Client: The target is a bacterial flavin reductase-like domain-containing protein, or possibly one domain of it: MVREAFGHFPSGVAAIAAVLDGKPQVIVASSFSVGVSLDPPLAAFFVQKSSSTWALLSRASRLGVSILSAEHAAICRQLAGPDKDSRFSDIEVELTEEGAVHIQGASVWFDCSVFQVHPAGDHDAVQLLIHDVQIEREISPLIFHRSRFTQLVA

The starting design is a 69-residue minibinder: QGEVPYRARNLKIIERNGKHRVRAIYLPPTEEERERSRRERRRERRRLGLSDDDDDDDDSLAGLLRRLQ

Where does it sit?

Consultant: The binder's second strand pairs with the target's acidic stretch from Asp90 to Glu97. Its first helix and an acidic loop lie near target Ser52 and Lys84, and its second helix reaches target Phe144 and Phe149. All structures and binding effects here are predicted, not measured. Each step edits the parent sequence, the best binder so far, and its edits are dropped unless they improve on it.

Client: What do Asp56His and Asp59Glu do in the acidic loop?

Consultant: The predicted effect is neutral. His56 gives up the aspartate's hydrogen bonds to target Ser52 and salt bridge to Lys84, while Glu59 loses a faint touch on target Ile27. The contacts don't explain why this costs so little.

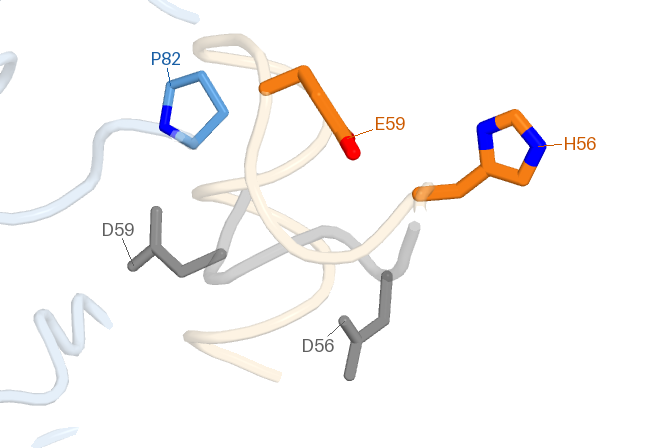
Asp59Glu and Asp56His near target Pro82, with the old binder laid onto the new pose, old side chains gray, new ones orange and target residues blue. The close-ups each come from a single predicted structure, whose polar contacts are dashed; the text goes by what most predictions agree on, which may be fewer bonds.

Client: And Ala24Gly with Pro28Ala?

Consultant: No real change is expected. Gly24 keeps the strand's hydrogen bonding to target Val93, which needs only backbone atoms. In the following loop, Ala28 merely grazes target Ser89, where proline rested against Ser89 and Asp90.

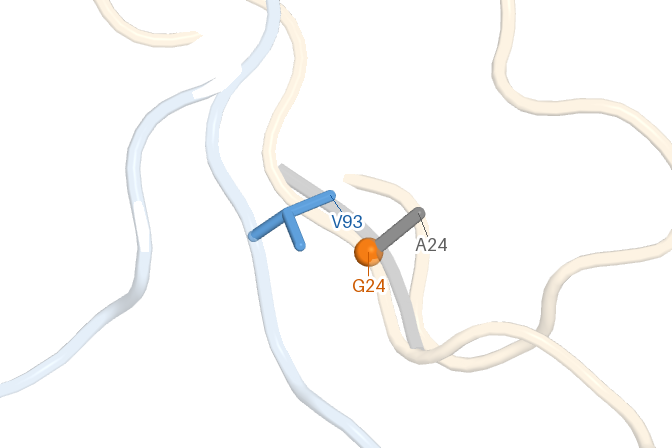
Ala24Gly beside target Val93.

Client: What about Val4Tyr, Arg16Asn and Arg23Val?

Consultant: They are expected to hurt. Both strand arginines lose their salt bridges to target Glu94. Asn16 hydrogen-bonds to target Gln134 instead, Val23 still leans on target Glu92, and Tyr4 only brushes the target near Gly22. Removing positive charge from an acidic surface is a plausible cause.

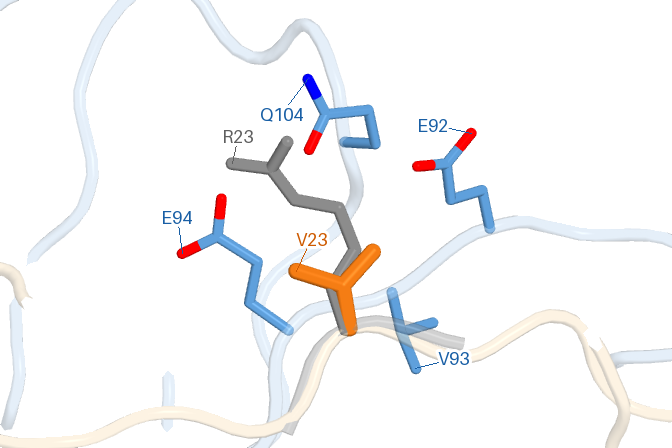
Arg23Val with target Glu92, Val93, Glu94 and Gln104.

Client: How does the step with Val22Leu, Ile25Val and Asp58Tyr fare?

Consultant: By the model, it is about as likely to bind. On the strand, Leu22 adds packing to its backbone bond with target Leu95, and Val25 keeps isoleucine's contacts. Tyr58 trades polar links to target Ser51, Thr53 and Lys84 for contact with Gln48. Gains and losses may cancel.

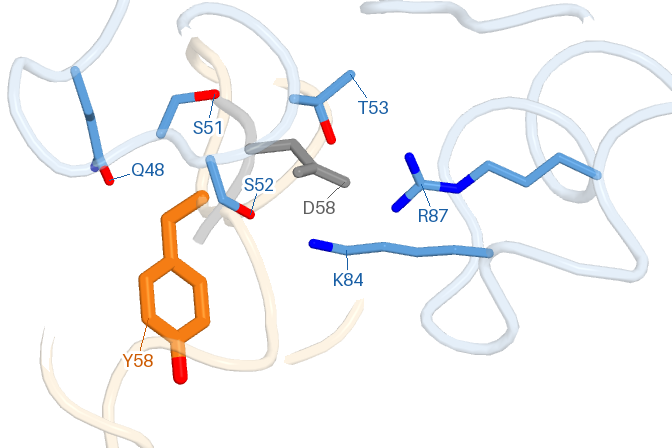
Asp58Tyr among target Gln48, Ser51, Ser52, Thr53, Lys84 and Arg87.

Client: What happens with His20Arg and Glu44Ile?

Consultant: The predicted effect is positive, and this becomes the parent sequence. On the strand, Arg20 replaces a backbone hydrogen bond to target Glu97 with packing and a salt bridge. In the first helix, Glu44 had no lasting partner, whereas Ile44 settles against target Ser52 and Leu56, a leucine that suits a nonpolar neighbor. Binder Arg41 also moves from target Asp85 to hydrogen-bond with Gln25 and Ser52. Either edit could be responsible.

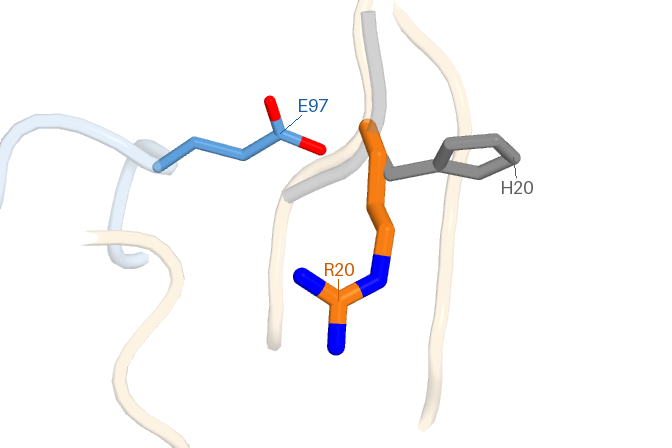
His20Arg beside target Glu97.

Client: Where do Gln1Ser, Ala24Phe and Tyr26Phe lead?

Consultant: To a design less likely to bind, by the model. Ser1 hardly reaches the target, Phe24 adds packing against target Val93 and Leu95, and Phe26 keeps tyrosine's contacts. Elsewhere, binder Ile14 leaves target Glu94 and binder Arg20 loses its salt bridge. A bulky ring at 24 may crowd the strand, but the contacts don't settle it.

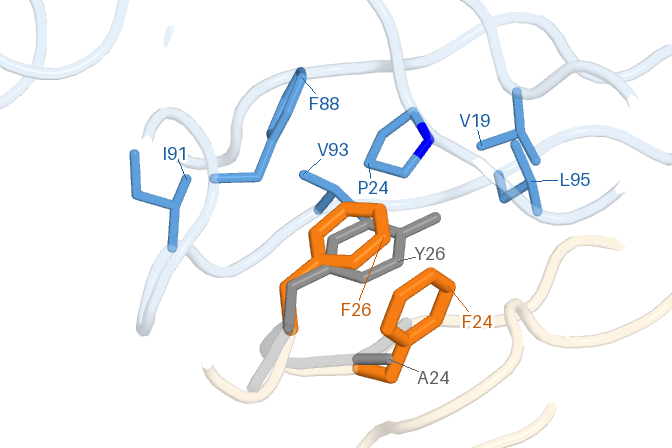
Tyr26Phe and Ala24Phe with target Val19, Pro24, Phe88, Ile91, Val93 and Leu95.

Client: What of Asn17Arg with Leu61Phe?

Consultant: They are expected neither to help nor to hurt. Arg17, in a previously unengaged loop position, forms a salt bridge with target Asp132. In the second helix, Phe61 extends leucine's contacts to target Val13, Cys76 and Phe149. The loss of binder Arg20's salt bridge and binder Asp59's bond to target Ser30 may offset this.

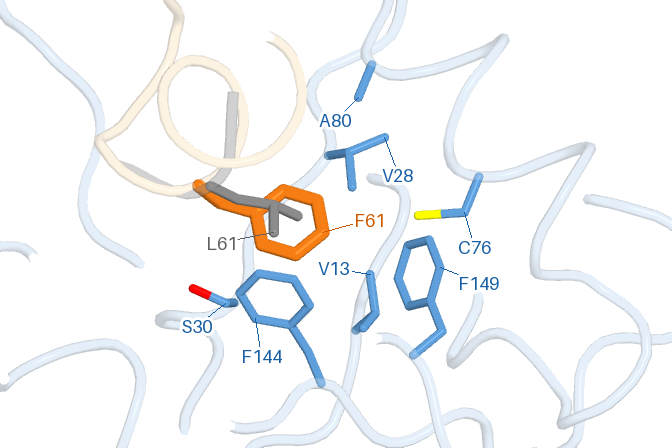
Leu61Phe among target Val13, Val28, Ser30, Cys76, Ala80, Phe144 and Phe149.

Client: And Gln1Asn with Arg9Trp?

Consultant: Here the predicted effect is negative. Position 1 stays free of the target. Trp9, in the opening loop, loses arginine's salt bridge to target Asp90 and finds no replacement, which seems the likelier cause.

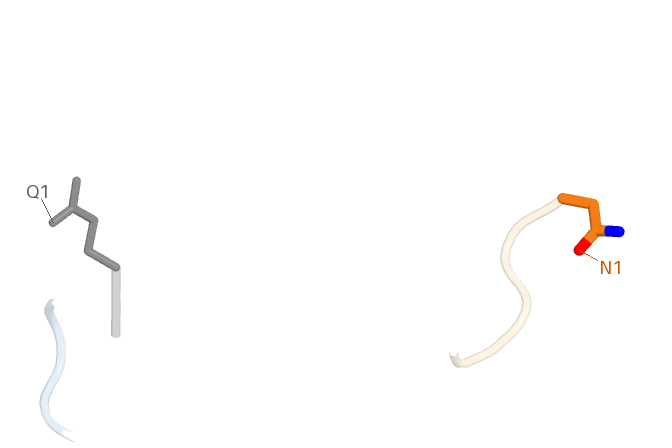
Gln1Asn, with the old binder laid onto the new pose and no target residue close enough to draw.

Client: How about Gln1Tyr, Ser37Asn and Arg41Tyr?

Consultant: That set is expected to hurt. Tyr1 makes no lasting contact. In the first helix, Asn37 keeps serine's hydrogen bond to target Asp85 but loses the one to Lys23. Tyr41 still bonds to target Gln25, but no longer to Ser52 or Thr53. A single hydroxyl probably cannot replace arginine's spread of hydrogen-bond donors.

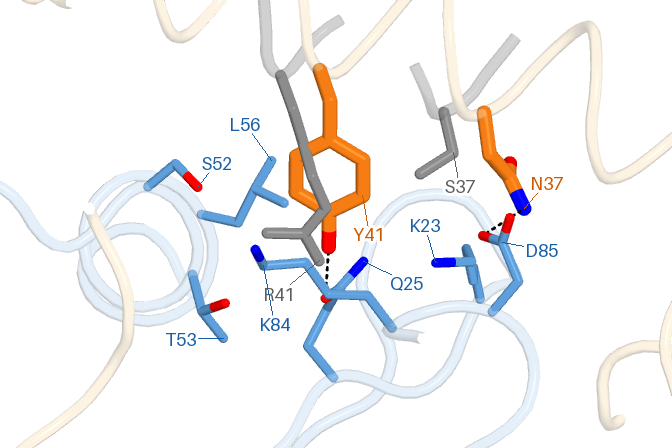
Arg41Tyr and Ser37Asn with target Lys23, Gln25, Ser52, Thr53, Leu56, Lys84 and Asp85.

Client: What comes of Arg16Glu, Arg20Leu and Asp58Glu?

Consultant: The model makes binding less likely. Glu16 loses the salt bridge to target Glu94, and Leu20 still touches target Glu97 but cannot pair with its charge. The longer Glu58 keeps a backbone bond to target Gln48 while losing Ile27, Ser51 and Arg87. With every edit removing a salt bridge, none can be singled out.

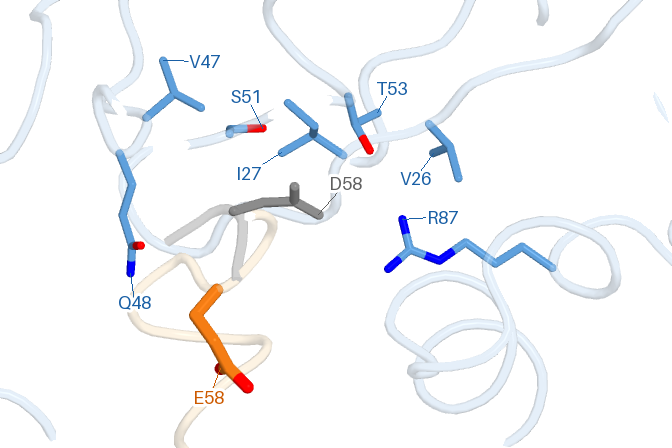
Asp58Glu among target Val26, Ile27, Val47, Gln48, Ser51, Thr53 and Arg87.

Client: What about Gln1Arg with Arg23Trp?

Consultant: Their predicted effect is negative. Arg1 finds no partner. Trp23 lies against target Glu92 and hydrogen-bonds to it, but abandons Glu94. As with valine here, the missing salt bridge is a reasonable suspect.

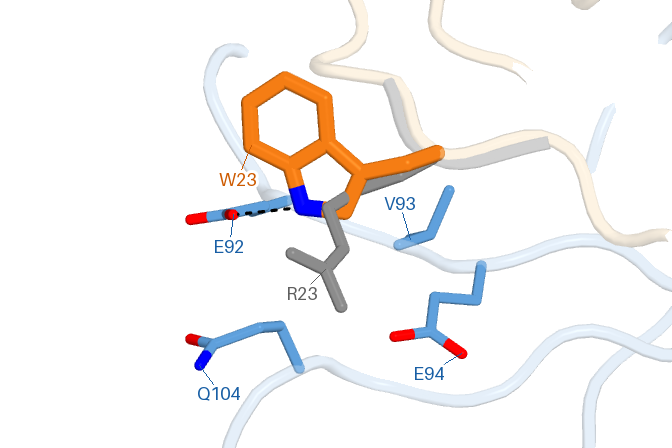
Arg23Trp with target Glu92, Val93, Glu94 and Gln104.

Client: And Gln1Met with Arg20Asn?

Consultant: This version is less likely to bind, by the model. Met1 stays unengaged, and Asn20 holds target Glu97 by a hydrogen bond instead of a salt bridge. Binder Arg9 and Arg16 also lose their bridges to target Asp90 and Glu94, so the damage may extend beyond position 20.

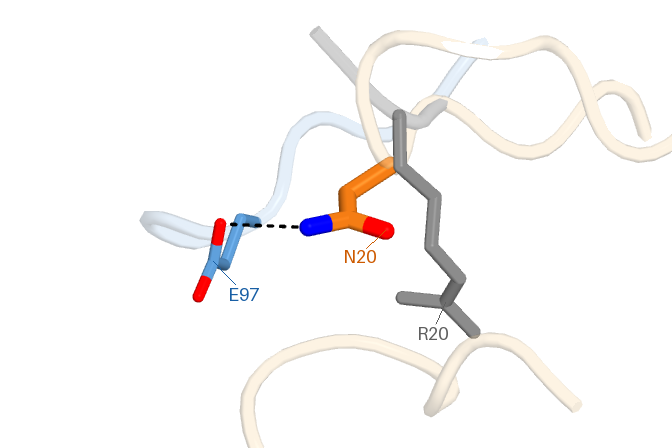
Arg20Asn beside target Glu97.

Client: How do Arg23Asn and Arg34His do?

Consultant: They are expected to hurt. Asn23 hydrogen-bonds to target Glu92 and the Val93 backbone, but again Glu94 is lost. In the first helix, His34 bonds to target Asp85, giving up arginine's salt bridge to Asp83 and hydrogen bond to Ser86. Shorter, largely neutral side chains appear to suit these acidic patches less well.

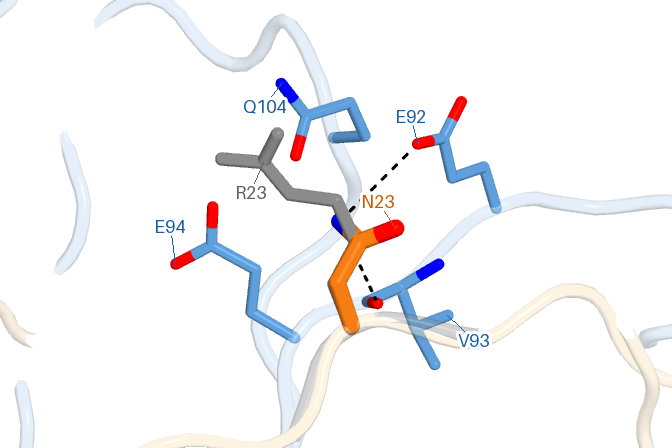
Arg23Asn with target Glu92, Val93, Glu94 and Gln104.

Client: What follows from Pro28Lys and Arg41Ala?

Consultant: A negative predicted effect. Lys28 only skims target Ser89, and Ala41 is too short to keep any of arginine's contacts with target Gln25, Ser52, Thr53 and Lys84. An earlier step tolerated a similar loss at 28, so suspicion falls on 41.

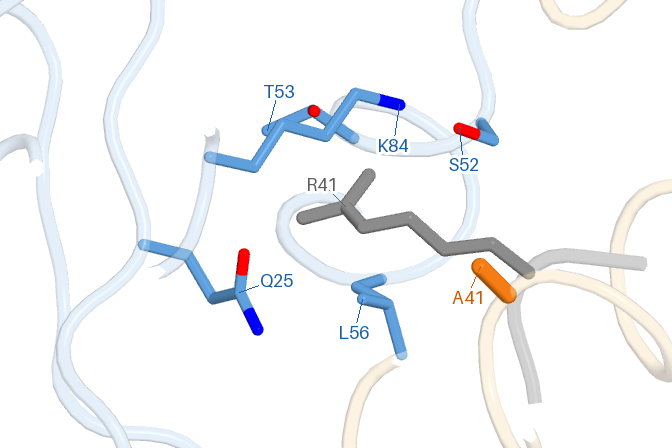
Arg41Ala with target Gln25, Ser52, Thr53, Leu56 and Lys84.

Client: And Pro5Phe with Ile44Met?

Consultant: The pair is expected to hurt. In the opening loop, Phe5 meets target Gly22, whereas proline met Leu95. Met44 only brushes target Ser52, Leu56 and their neighbors, and the binder shifts position, with its Arg41 losing target Gln25. Compact, branched isoleucine may seat the helix better than flexible methionine, though Phe5 could also drive the shift.

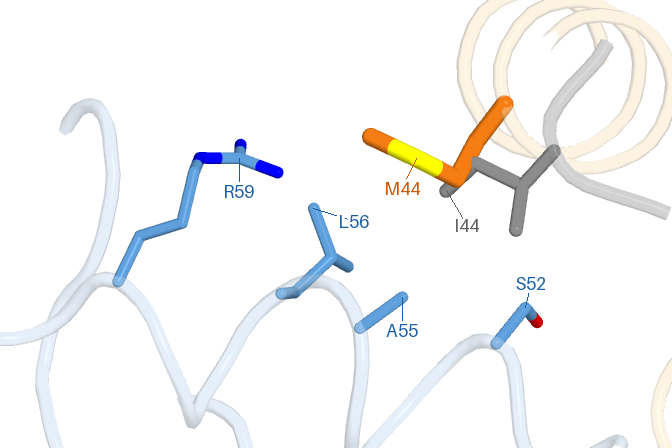
Ile44Met near target Ser52, Ala55, Leu56 and Arg59.

Client: What do Pro29Glu and Arg34Lys do?

Consultant: By the model, they make binding less likely. Proline rested against target Asp85 and Ser86 just before the first helix. Glu29 gains a salt bridge to target Lys23 but brings negative charge close to Asp85. Lys34 keeps its charge yet loses target Asp83 and Ser86, suggesting that arginine's forked tip matters too.

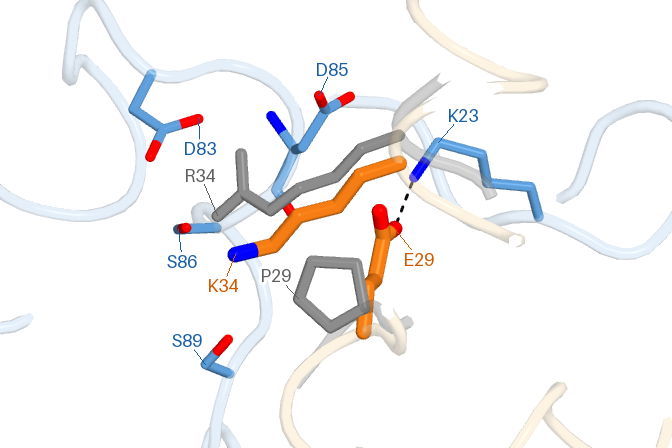
Pro29Glu and Arg34Lys with target Lys23, Asp83, Asp85, Ser86 and Ser89.

Client: What about Glu33Ala, Arg41Pro and Leu48Ile, all in the first helix?

Consultant: The predicted effect is negative. Position 33 has no partner either way, Ile48 loses leucine's contact with target Ser50, and Pro41 loses all of arginine's contacts. Proline may also distort the helix, which would fit binder Ser37 letting go of target Lys23 and Asp85.

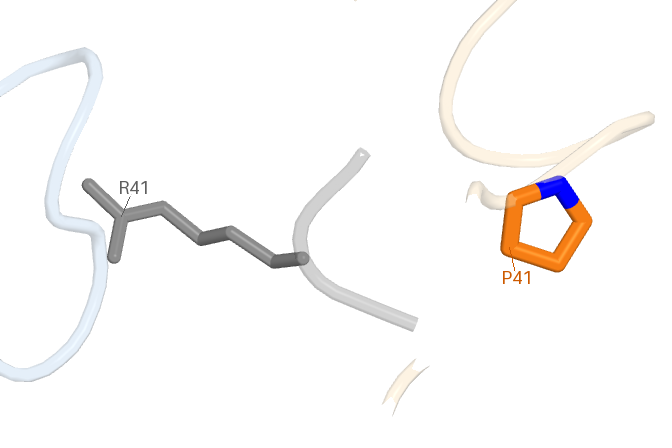
Arg41Pro, with the old binder laid onto the new pose and no target residue close enough to draw.

Client: And Gly2Pro, Asn17Arg and Tyr26Phe?

Consultant: Together they are expected to help, and they enter the parent sequence. Pro2 drops glycine's faint touch on target Glu97, and Arg17 again bridges to target Asp132. Phe26 keeps its backbone bonds and its packing against target Pro24, Phe88 and Val93, adding Val19, Leu95 and Val101. Shedding the hydroxyl plausibly suits that nonpolar pocket, provided the neighbors allow it: the same edit gained no contacts alongside Phe24. Arg17 also appeared earlier without a net gain, so no single edit earns the credit. Binder Arg20 loses its salt bridge, which is apparently dispensable here.

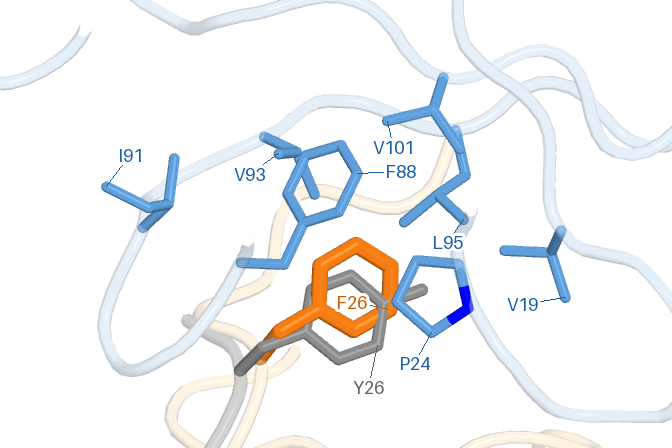
Tyr26Phe among target Val19, Pro24, Phe88, Ile91, Val93, Leu95 and Val101.

Client: Which design is best overall?

Consultant: That one, carrying Gly2Pro, Asn17Arg, His20Arg, Tyr26Phe and Glu44Ile. By the model, it is far more likely to bind than the start, and its interface is confidently predicted. Its sequence is: QPEVPYRARNLKIIERRGKRRVRAIFLPPTEEERERSRRERRRIRRRLGLSDDDDDDDDSLAGLLRRLQ

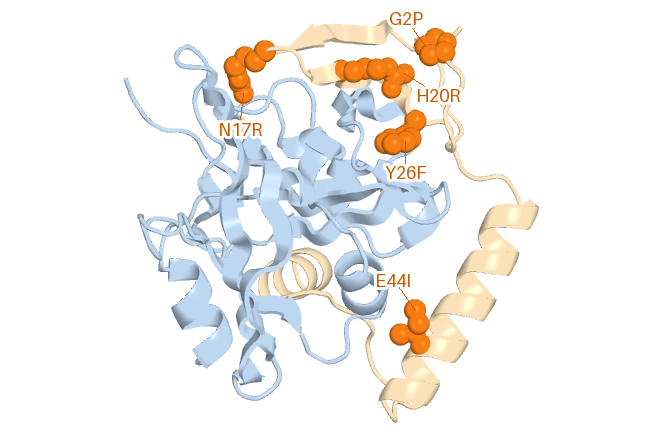
The final complex, with the target pale blue, the binder pale orange and side chains that differ from the start as orange spheres.

Client: So what does this target want from a binder?

Consultant: The predictions favor a strand paired with the target through binder positions 22, 24 and 26, with a small side chain at 24 and an aromatic ring at 26, phenylalanine in the best design. Around it, they favor arginines facing acids: binder 9 at target Asp90, 16 and 23 at Glu94, 17 at Asp132 and 20 near Glu97.

In the first helix, they favor Arg34 for target Asp83 and Ser86, Arg41 for target Gln25, Ser52 and Thr53, and Ile44 against target Leu56. The second helix covers target Phe144 and Phe149 with nonpolar side chains, and leucine or phenylalanine seems acceptable at binder 61.

They disfavor replacing Arg23, Arg34 or Arg41, placing acids beside target Asp85 or Glu94, and putting proline inside the first helix. Since every step combines edits, the preferences that recur across steps are the most trustworthy.